Mutating a minibinder against bacterial glutathione reductase

The target is a bacterial glutathione reductase, possibly a single domain of it.

Target sequence: MTDTYEQLKNLFEDEQTIDDLWDSGDIVWIDWREDDEDIISYFNDLLEERVEVQTIDNAKPYGPDIVLSKAGKQFQIPYGQEKDRDTTIKYFNDFVKEEYGVRWFVESLGDDTLGFIVLPAAEWQKLEDDFGEQTVRYYFAPIDLETKMFDLDVSEVSSLIELRAATKEVK

Starting binder sequence: RRRDRRDRRRDRRDRRRDRERTRELFQLFREASARGNTELQILFYIVWDFRRYNGDDELFEILLEILQALA

Here is the predicted structure of the unmutated complex.
Amino acid sequence: MTDTYEQLKNLFEDEQTIDDLWDSGDIVWIDWREDDEDIISYFNDLLEERVEVQTIDNAKPYGPDIVLSKAGKQFQIPYGQEKDRDTTIKYFNDFVKEEYGVRWFVESLGDDTLGFIVLPAAEWQKLEDDFGEQTVRYYFAPIDLETKMFDLDVSEVSSLIELRAATKEVK
Amino acid sequence: RRRDRRDRRRDRRDRRRDRERTRELFQLFREASARGNTELQILFYIVWDFRRYNGDDELFEILLEILQALA
Repeated sequence: MTDTYEQLKNLFEDEQTIDDLWDSGDIVWIDWREDDEDIISYFNDLLEERVEVQTIDNAKPYGPDIVLSKAGKQFQIPYGQEKDRDTTIKYFNDFVKEEYGVRWFVESLGDDTLGFIVLPAAEWQKLEDDFGEQTVRYYFAPIDLETKMFDLDVSEVSSLIELRAATKEVK
Repeated sequence: RRRDRRDRRRDRRDRRRDRERTRELFQLFREASARGNTELQILFYIVWDFRRYNGDDELFEILLEILQALA
């Protein structure tokens, strides 16, 4: 089990350790000003086997296109008219999903810098088996291709903050 | 588009302070919404978008203080 797994286990055993997690080096902090290549590098540093990254120059003002490669599998991230923070994260996670899960640290909701946790997929599953799916996902939301994180607008963020507060007080 | 200079690694203690600031910021938005104060809501959007585009934390703090004074 990874050191990051043990830190998350400590959180679920005692919520008062949330500040220890916040202060730890276990969270990948990404702001929307980061280059997409750097975001991928931050996640790559946490994998046992790195994903190869190729950039393709294009005529677009927002930056190059990106191709991910690993073990004979190759995938170009489908950026729209502009690169964004959510697209890179969602498609990197989808590319590695059989081995790893990137989850959004939801306590960072509303900040300009969002936190993410990378664990082996089996370690996410063990946390959910041991502590409950709802408990784990309250803090660490799974990411899929439809998830909005940086793309949430002010009203959406406000509503989610209220919802999370209401959910925590249920009991 | 270029990253700001500075080392990007803000102190982890600053991030905990940011959590508290985020809750305060969105409380102002909720209060403006409840009062139907459209002008204050628009100003909130501008300040929030400014933070996302600009890495100048000092300028953001000034804008936040202005927003709080107008609330």

All structures and binding effects described here are computed predictions, not measurements.

The first design makes the binder mutations R10→K/R13→E/R30→A. In the starting binder, which serves as the parent, R10 forms a salt bridge with target D112 and a hydrogen bond with target T113, R13 has no lasting contact, and R30 pairs with target E162. The design ranks about level with the parent and is set aside. K10 preserves the arginine's interactions, while A30 gives up the salt bridge, which suggests that this pairing is dispensable here.

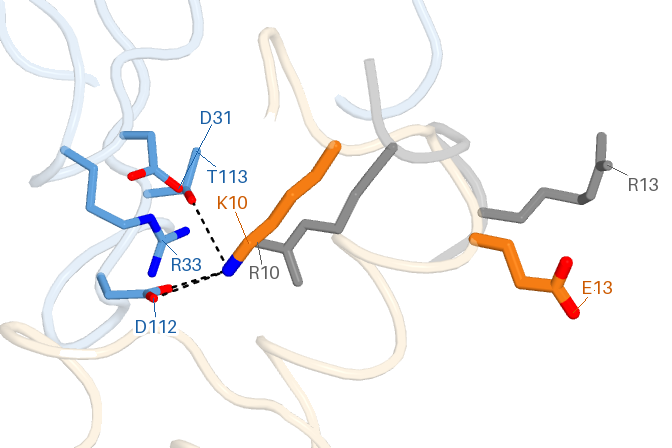
R10→K and R13→E with target D31, R33, D112 and T113; old side chains are gray, new ones orange and target residues blue. These views use one predicted model apiece and draw its polar contacts as dashes; some don't hold up in repeat predictions, and the text doesn't count them.

Next comes D4→S/D7→F/R19→H. In the binder's opening loop, D4 pairs with target R33 and D7 has no stable partner; in helix 1, R19 lies against target W22 and forms salt bridges with target D19 and E107. Predicted affinity is higher, and this design becomes the parent. H19 stays against target W22 and hydrogen-bonds to target D111, which also gains a salt bridge from binder R23. S4 and F7 only graze the target. Histidine may fit better, or removing aspartates may help against an acidic surface, but the effects cannot be separated.

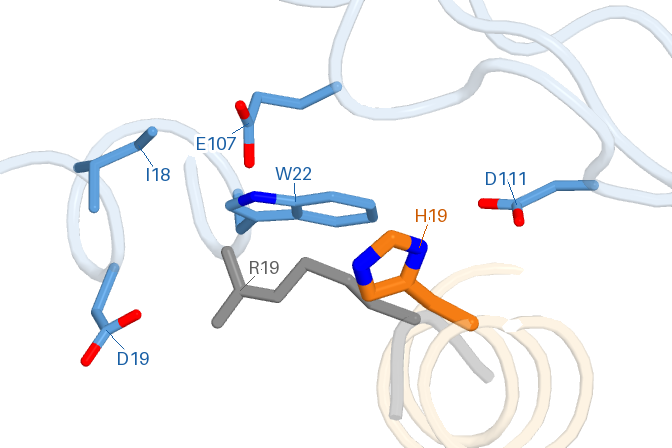
R19→H with target I18, D19, W22, E107 and D111.

E31→L replaces a helix 1 residue that has no regular contact with the target. The ranking hardly moves, and the parent stays. Leucine finds no partner either, so the position probably contributes little.

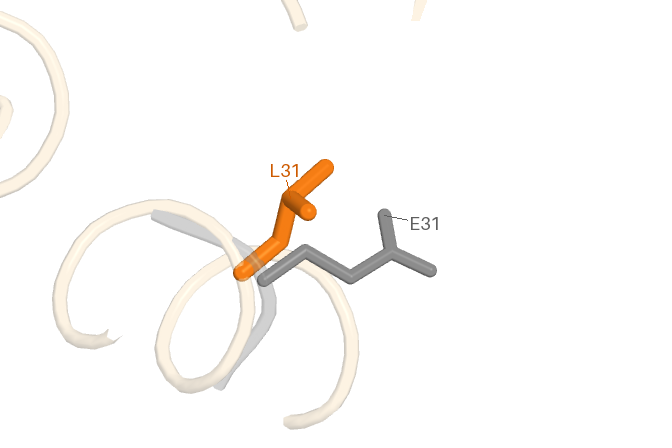
E31→L, with no target residue near enough to show.

In R1→K/R51→Q/Y53→D, the old R1 has no settled partner. In helix 2, R51 hydrogen-bonds to the backbone of target G110 and rests on target D112, while Y53 lies against target K83. Predicted affinity is about the same, and the mutations are dropped. K1 reaches target Y62 and D84, and D53 pairs with target K83, but Q51 only brushes target D112. Gains and losses may cancel.

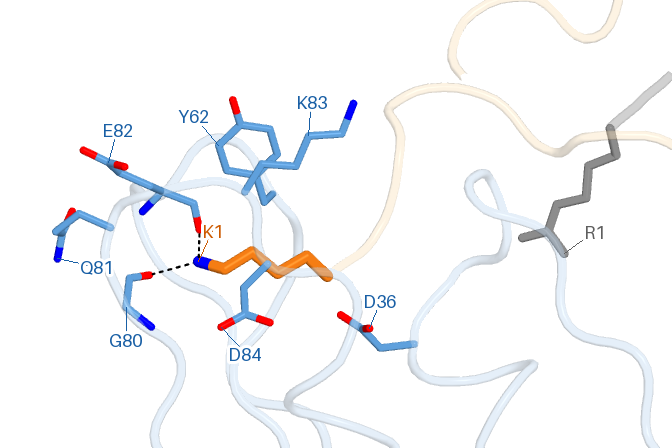
R1→K, with the old binder overlaid on the new pose, near target Y62, K83 and D84.

F7→V shrinks the loop residue that skims target D31. This design ranks alongside the parent and is not kept. Valine makes no consistent contact, implying that the aromatic ring is not essential.

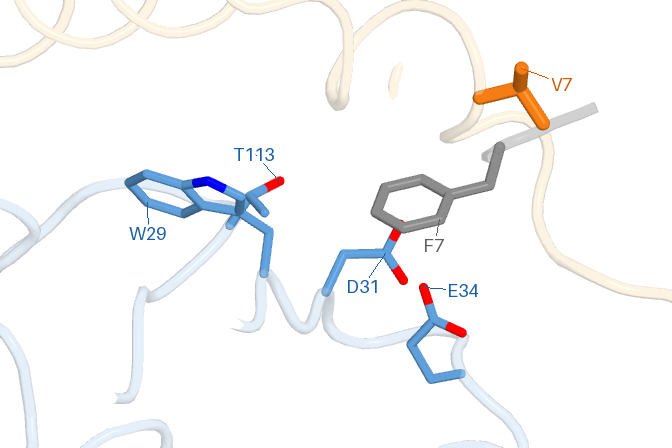
F7→V with target W29, D31, E34 and T113.

N54→W enlarges a helix 2 residue in light contact with target R33. Little changes in the ranking, so N54 remains. W54 hydrogen-bonds to target R33 through its backbone, an interaction that needs no large ring.

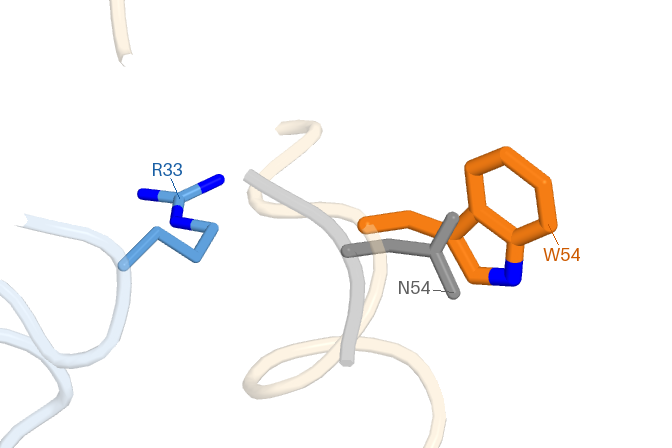
N54→W beside target R33.

R16→M/H19→K/W48→V alters both helices. Binder R16 and H19 lie against target W22, the former pairing with target D19 and the latter bonding to target D111; binder W48 covers target G110 and V154. The design ranks far worse and is discarded. No reliable binding arrangement emerges, so new contacts cannot be assigned. Losing the broad tryptophan surface is a plausible cause, but either helix 1 mutation could also be responsible.

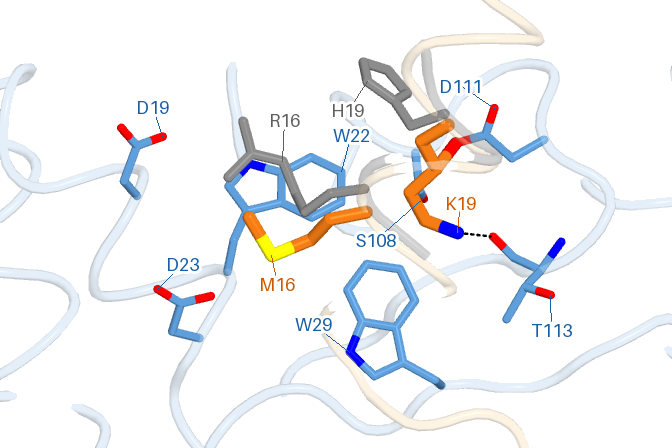
R16→M and H19→K near target D19, W22, D23 and D111.

F26→K changes a helix 1 residue that sits against V154, V157, S158 and I161 of a target helix. Predicted affinity is far lower, and the parent keeps F26. The binder can no longer be placed with confidence. This patch is mostly nonpolar, and burying a charged lysine there would probably cost hydration while sacrificing the ring's packing.

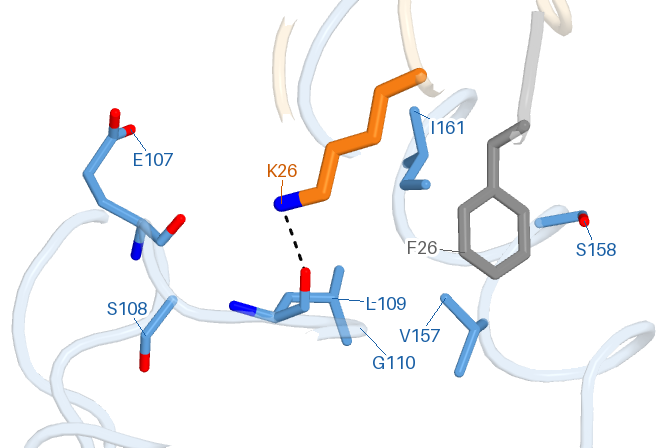
F26→K near target G110, V157, S158 and I161.

F7→R puts a positive charge in place of the ring that grazes target D31. The result ranks even with the parent, which is retained. Despite the nearby acidic residues, arginine finds no lasting partner.

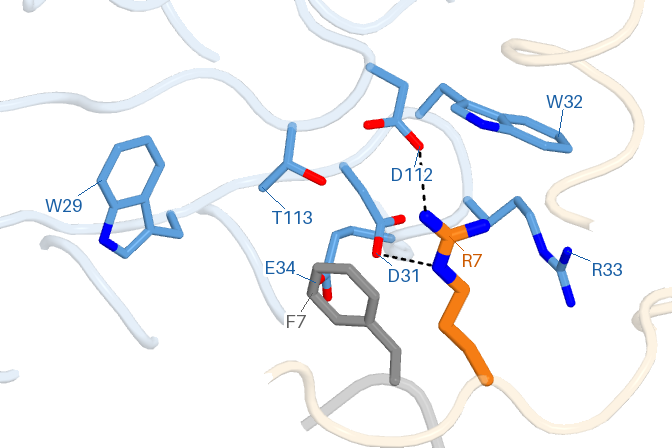
F7→R near target D31, R33, E34 and D112.

The next design combines F7→I/F26→H/R52→M. In the parent, F7 skims target D31, F26 covers the nonpolar patch, and R52 in helix 2 leans on target W32. It ranks worse and is not carried forward. The binder shifts, and its R30 loses the salt bridge to target E162. H26 hydrogen-bonds to target S158 and the G110 backbone but leaves target V154; M52 contacts target W32 and D112, and I7 brushes target E34. A more polar ring on the patch is a likely liability, although it is not tested alone.

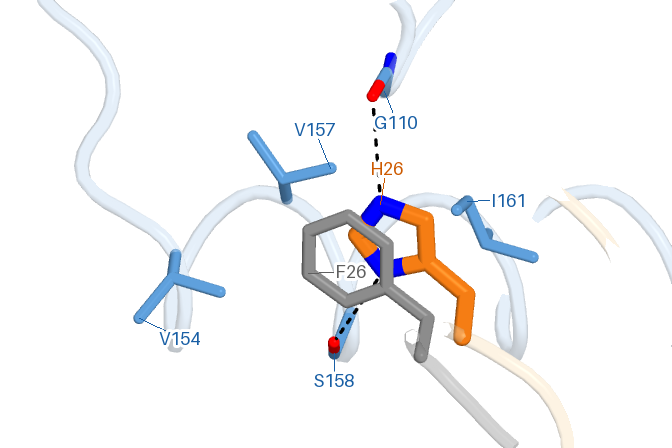
F26→H with target G110, V154, V157, S158 and I161.

F7→W places a larger ring at the loop position next to target D31. Predicted affinity is essentially unchanged, and F7 stays. Tryptophan settles against target R33, but this contact apparently adds little.

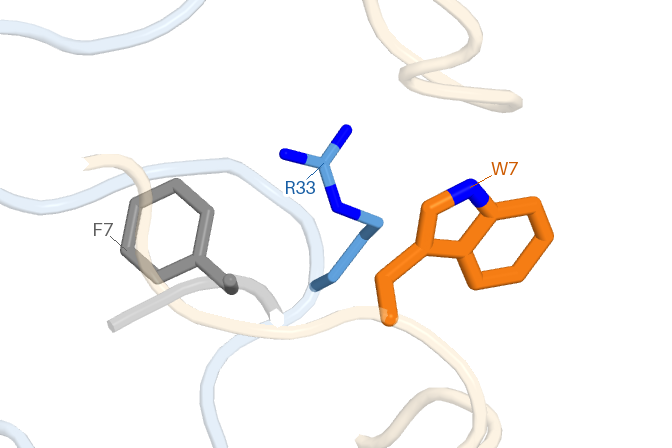
F7→W beside target R33, with the old binder overlaid on the new pose.

R51→H replaces the helix 2 arginine that rests on target D112 and bonds to the backbone of target G110. This design ranks far better and becomes the parent. H51 still lies against target D112, though without the backbone bond. Elsewhere, binder R3 gains a salt bridge to target D35, and binder R12 a hydrogen bond to the backbone of target D23. Removing arginine may not be sufficient, since the earlier design containing Q51 made no gain, albeit with other mutations present. A compact ring may fit this target loop better than either flexible side chain.

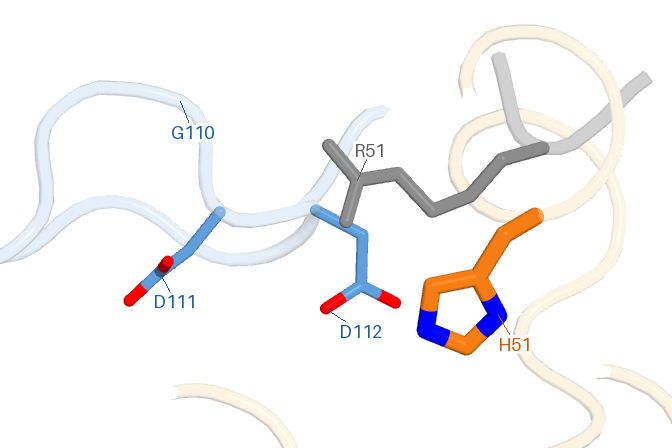
R51→H with target G110, D111 and D112.

F26→Y adds a hydroxyl to the ring covering target V154, V157, S158 and I161. The design ranks far worse, so the mutation is rejected. Tyrosine keeps those contacts and hydrogen-bonds to the backbone of target G110. Binder W48, however, loses its own bond to that backbone and its contact with target V157. The hydroxyl may compete with the tryptophan, showing how a new hydrogen bond can come at a neighbor's expense.

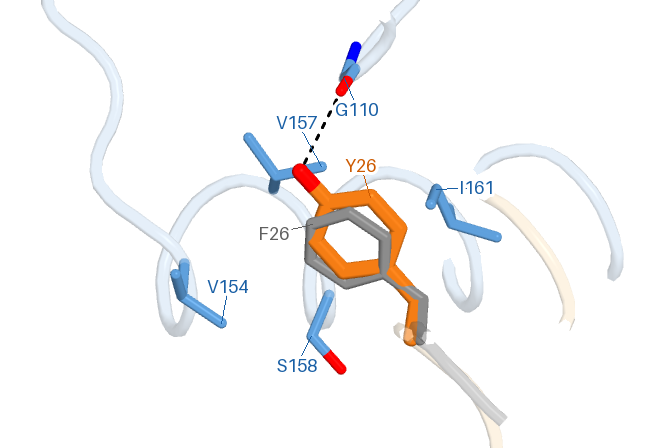
F26→Y with target G110, V154, V157, S158 and I161.

F44→I changes a helix 2 residue with no persistent target contact in the parent. Predicted affinity is higher, making this the new parent. Isoleucine has no such contact either, so the contacts do not explain the gain; an effect on the binder's own packing is possible.

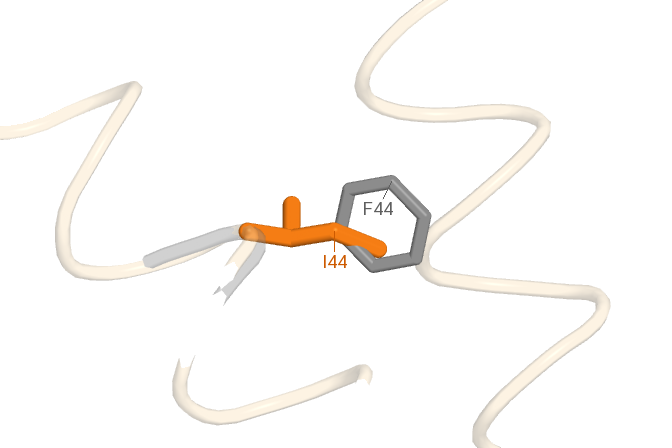
F44→I, with no target residue near enough to show.

D18→S removes a negative charge in helix 1 that lies close to the likewise negative target D112. The ranking holds steady, and D18 is retained. Serine just reaches target D112, and any repulsion it relieves seems minor.

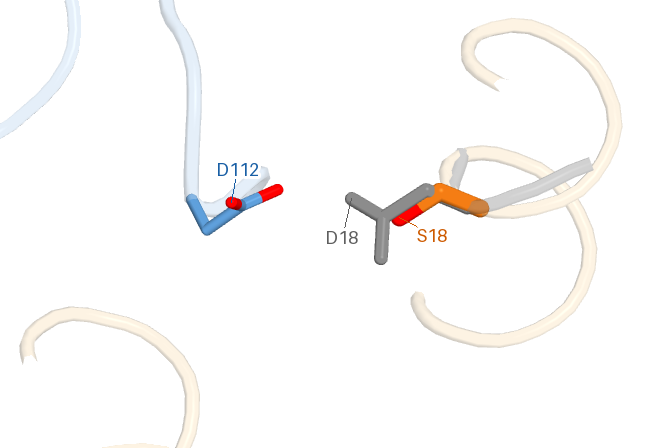
D18→S beside target D112.

R3→Y replaces a loop arginine that, in this parent, only brushes target D35. It ranks about the same and is not adopted. Tyrosine lies against target W32, while binder R10 loses its links to target D112 and T113, so the loop may simply trade one attachment for another.

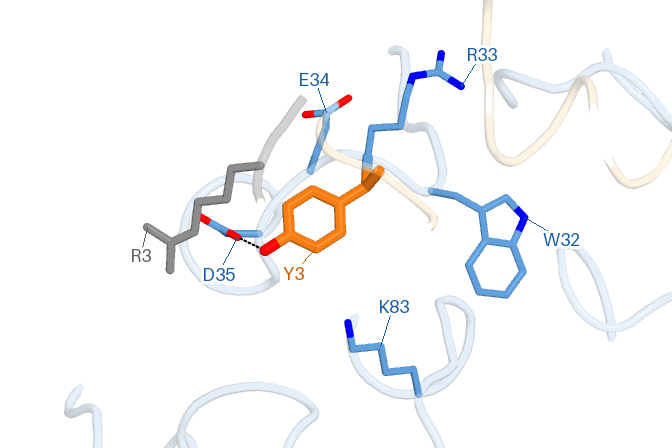
R3→Y, with the old binder overlaid on the new pose, near target W32, D35 and K83.

F7→W is now tried in a parent whose F7 rests against target R33. Predicted affinity shows no clear change, and the parent stands. Tryptophan makes the same contact, apparently gaining nothing from its size, while binder R16 loses its salt bridge to target D23.

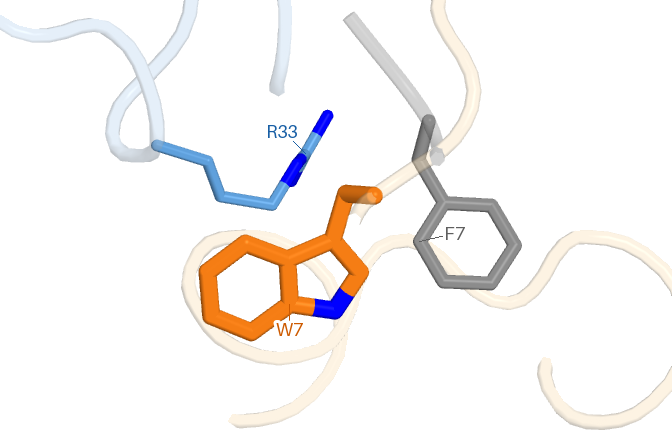
F7→W beside target R33.

The best design overall carries D4→S/D7→F/R19→H/F44→I/R51→H. It ranks far better than the starting binder, and its interface is modeled with confidence.

Final binder sequence: RRRSRRFRRRDRRDRRRDHERTRELFQLFREASARGNTELQILIYIVWDFHRYNGDDELFEILLEILQALA

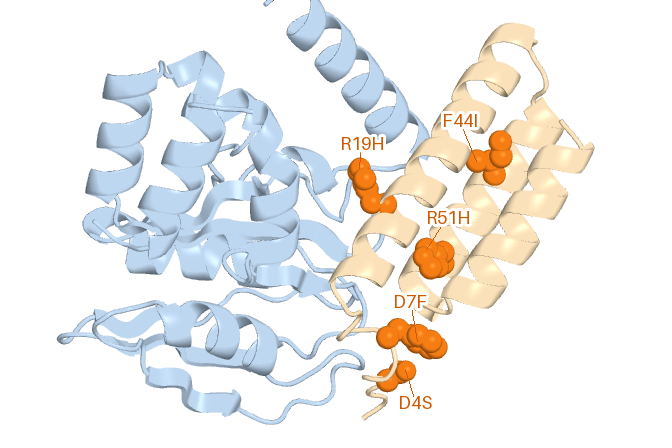
The final complex, with the target pale blue, the binder pale orange and side chains that differ from the start as orange spheres.

The predictions favor a binder that covers the target's nonpolar patch of V154, V157 and I161 with aromatic side chains, here F26, F29, Y45 and W48. The evidence is strongest for phenylalanine at 26, while F29 and Y45 are supported by their contacts alone. Beside this core, the favored designs place histidine at 51 against target D112 and, less certainly, histidine at 19 against target W22 and D111. Isoleucine is preferred to phenylalanine at 44.

Around the edge, binder R5, R10, R16, R23 and R30 pair with acidic target residues, and binder R52 and Y53 rest on target W32. Extra bulk or charge at binder position 7 brings no predicted benefit. The changes to avoid are a charged or polar group at 26, even a single hydroxyl, and the joint loss of R16, H19 and W48.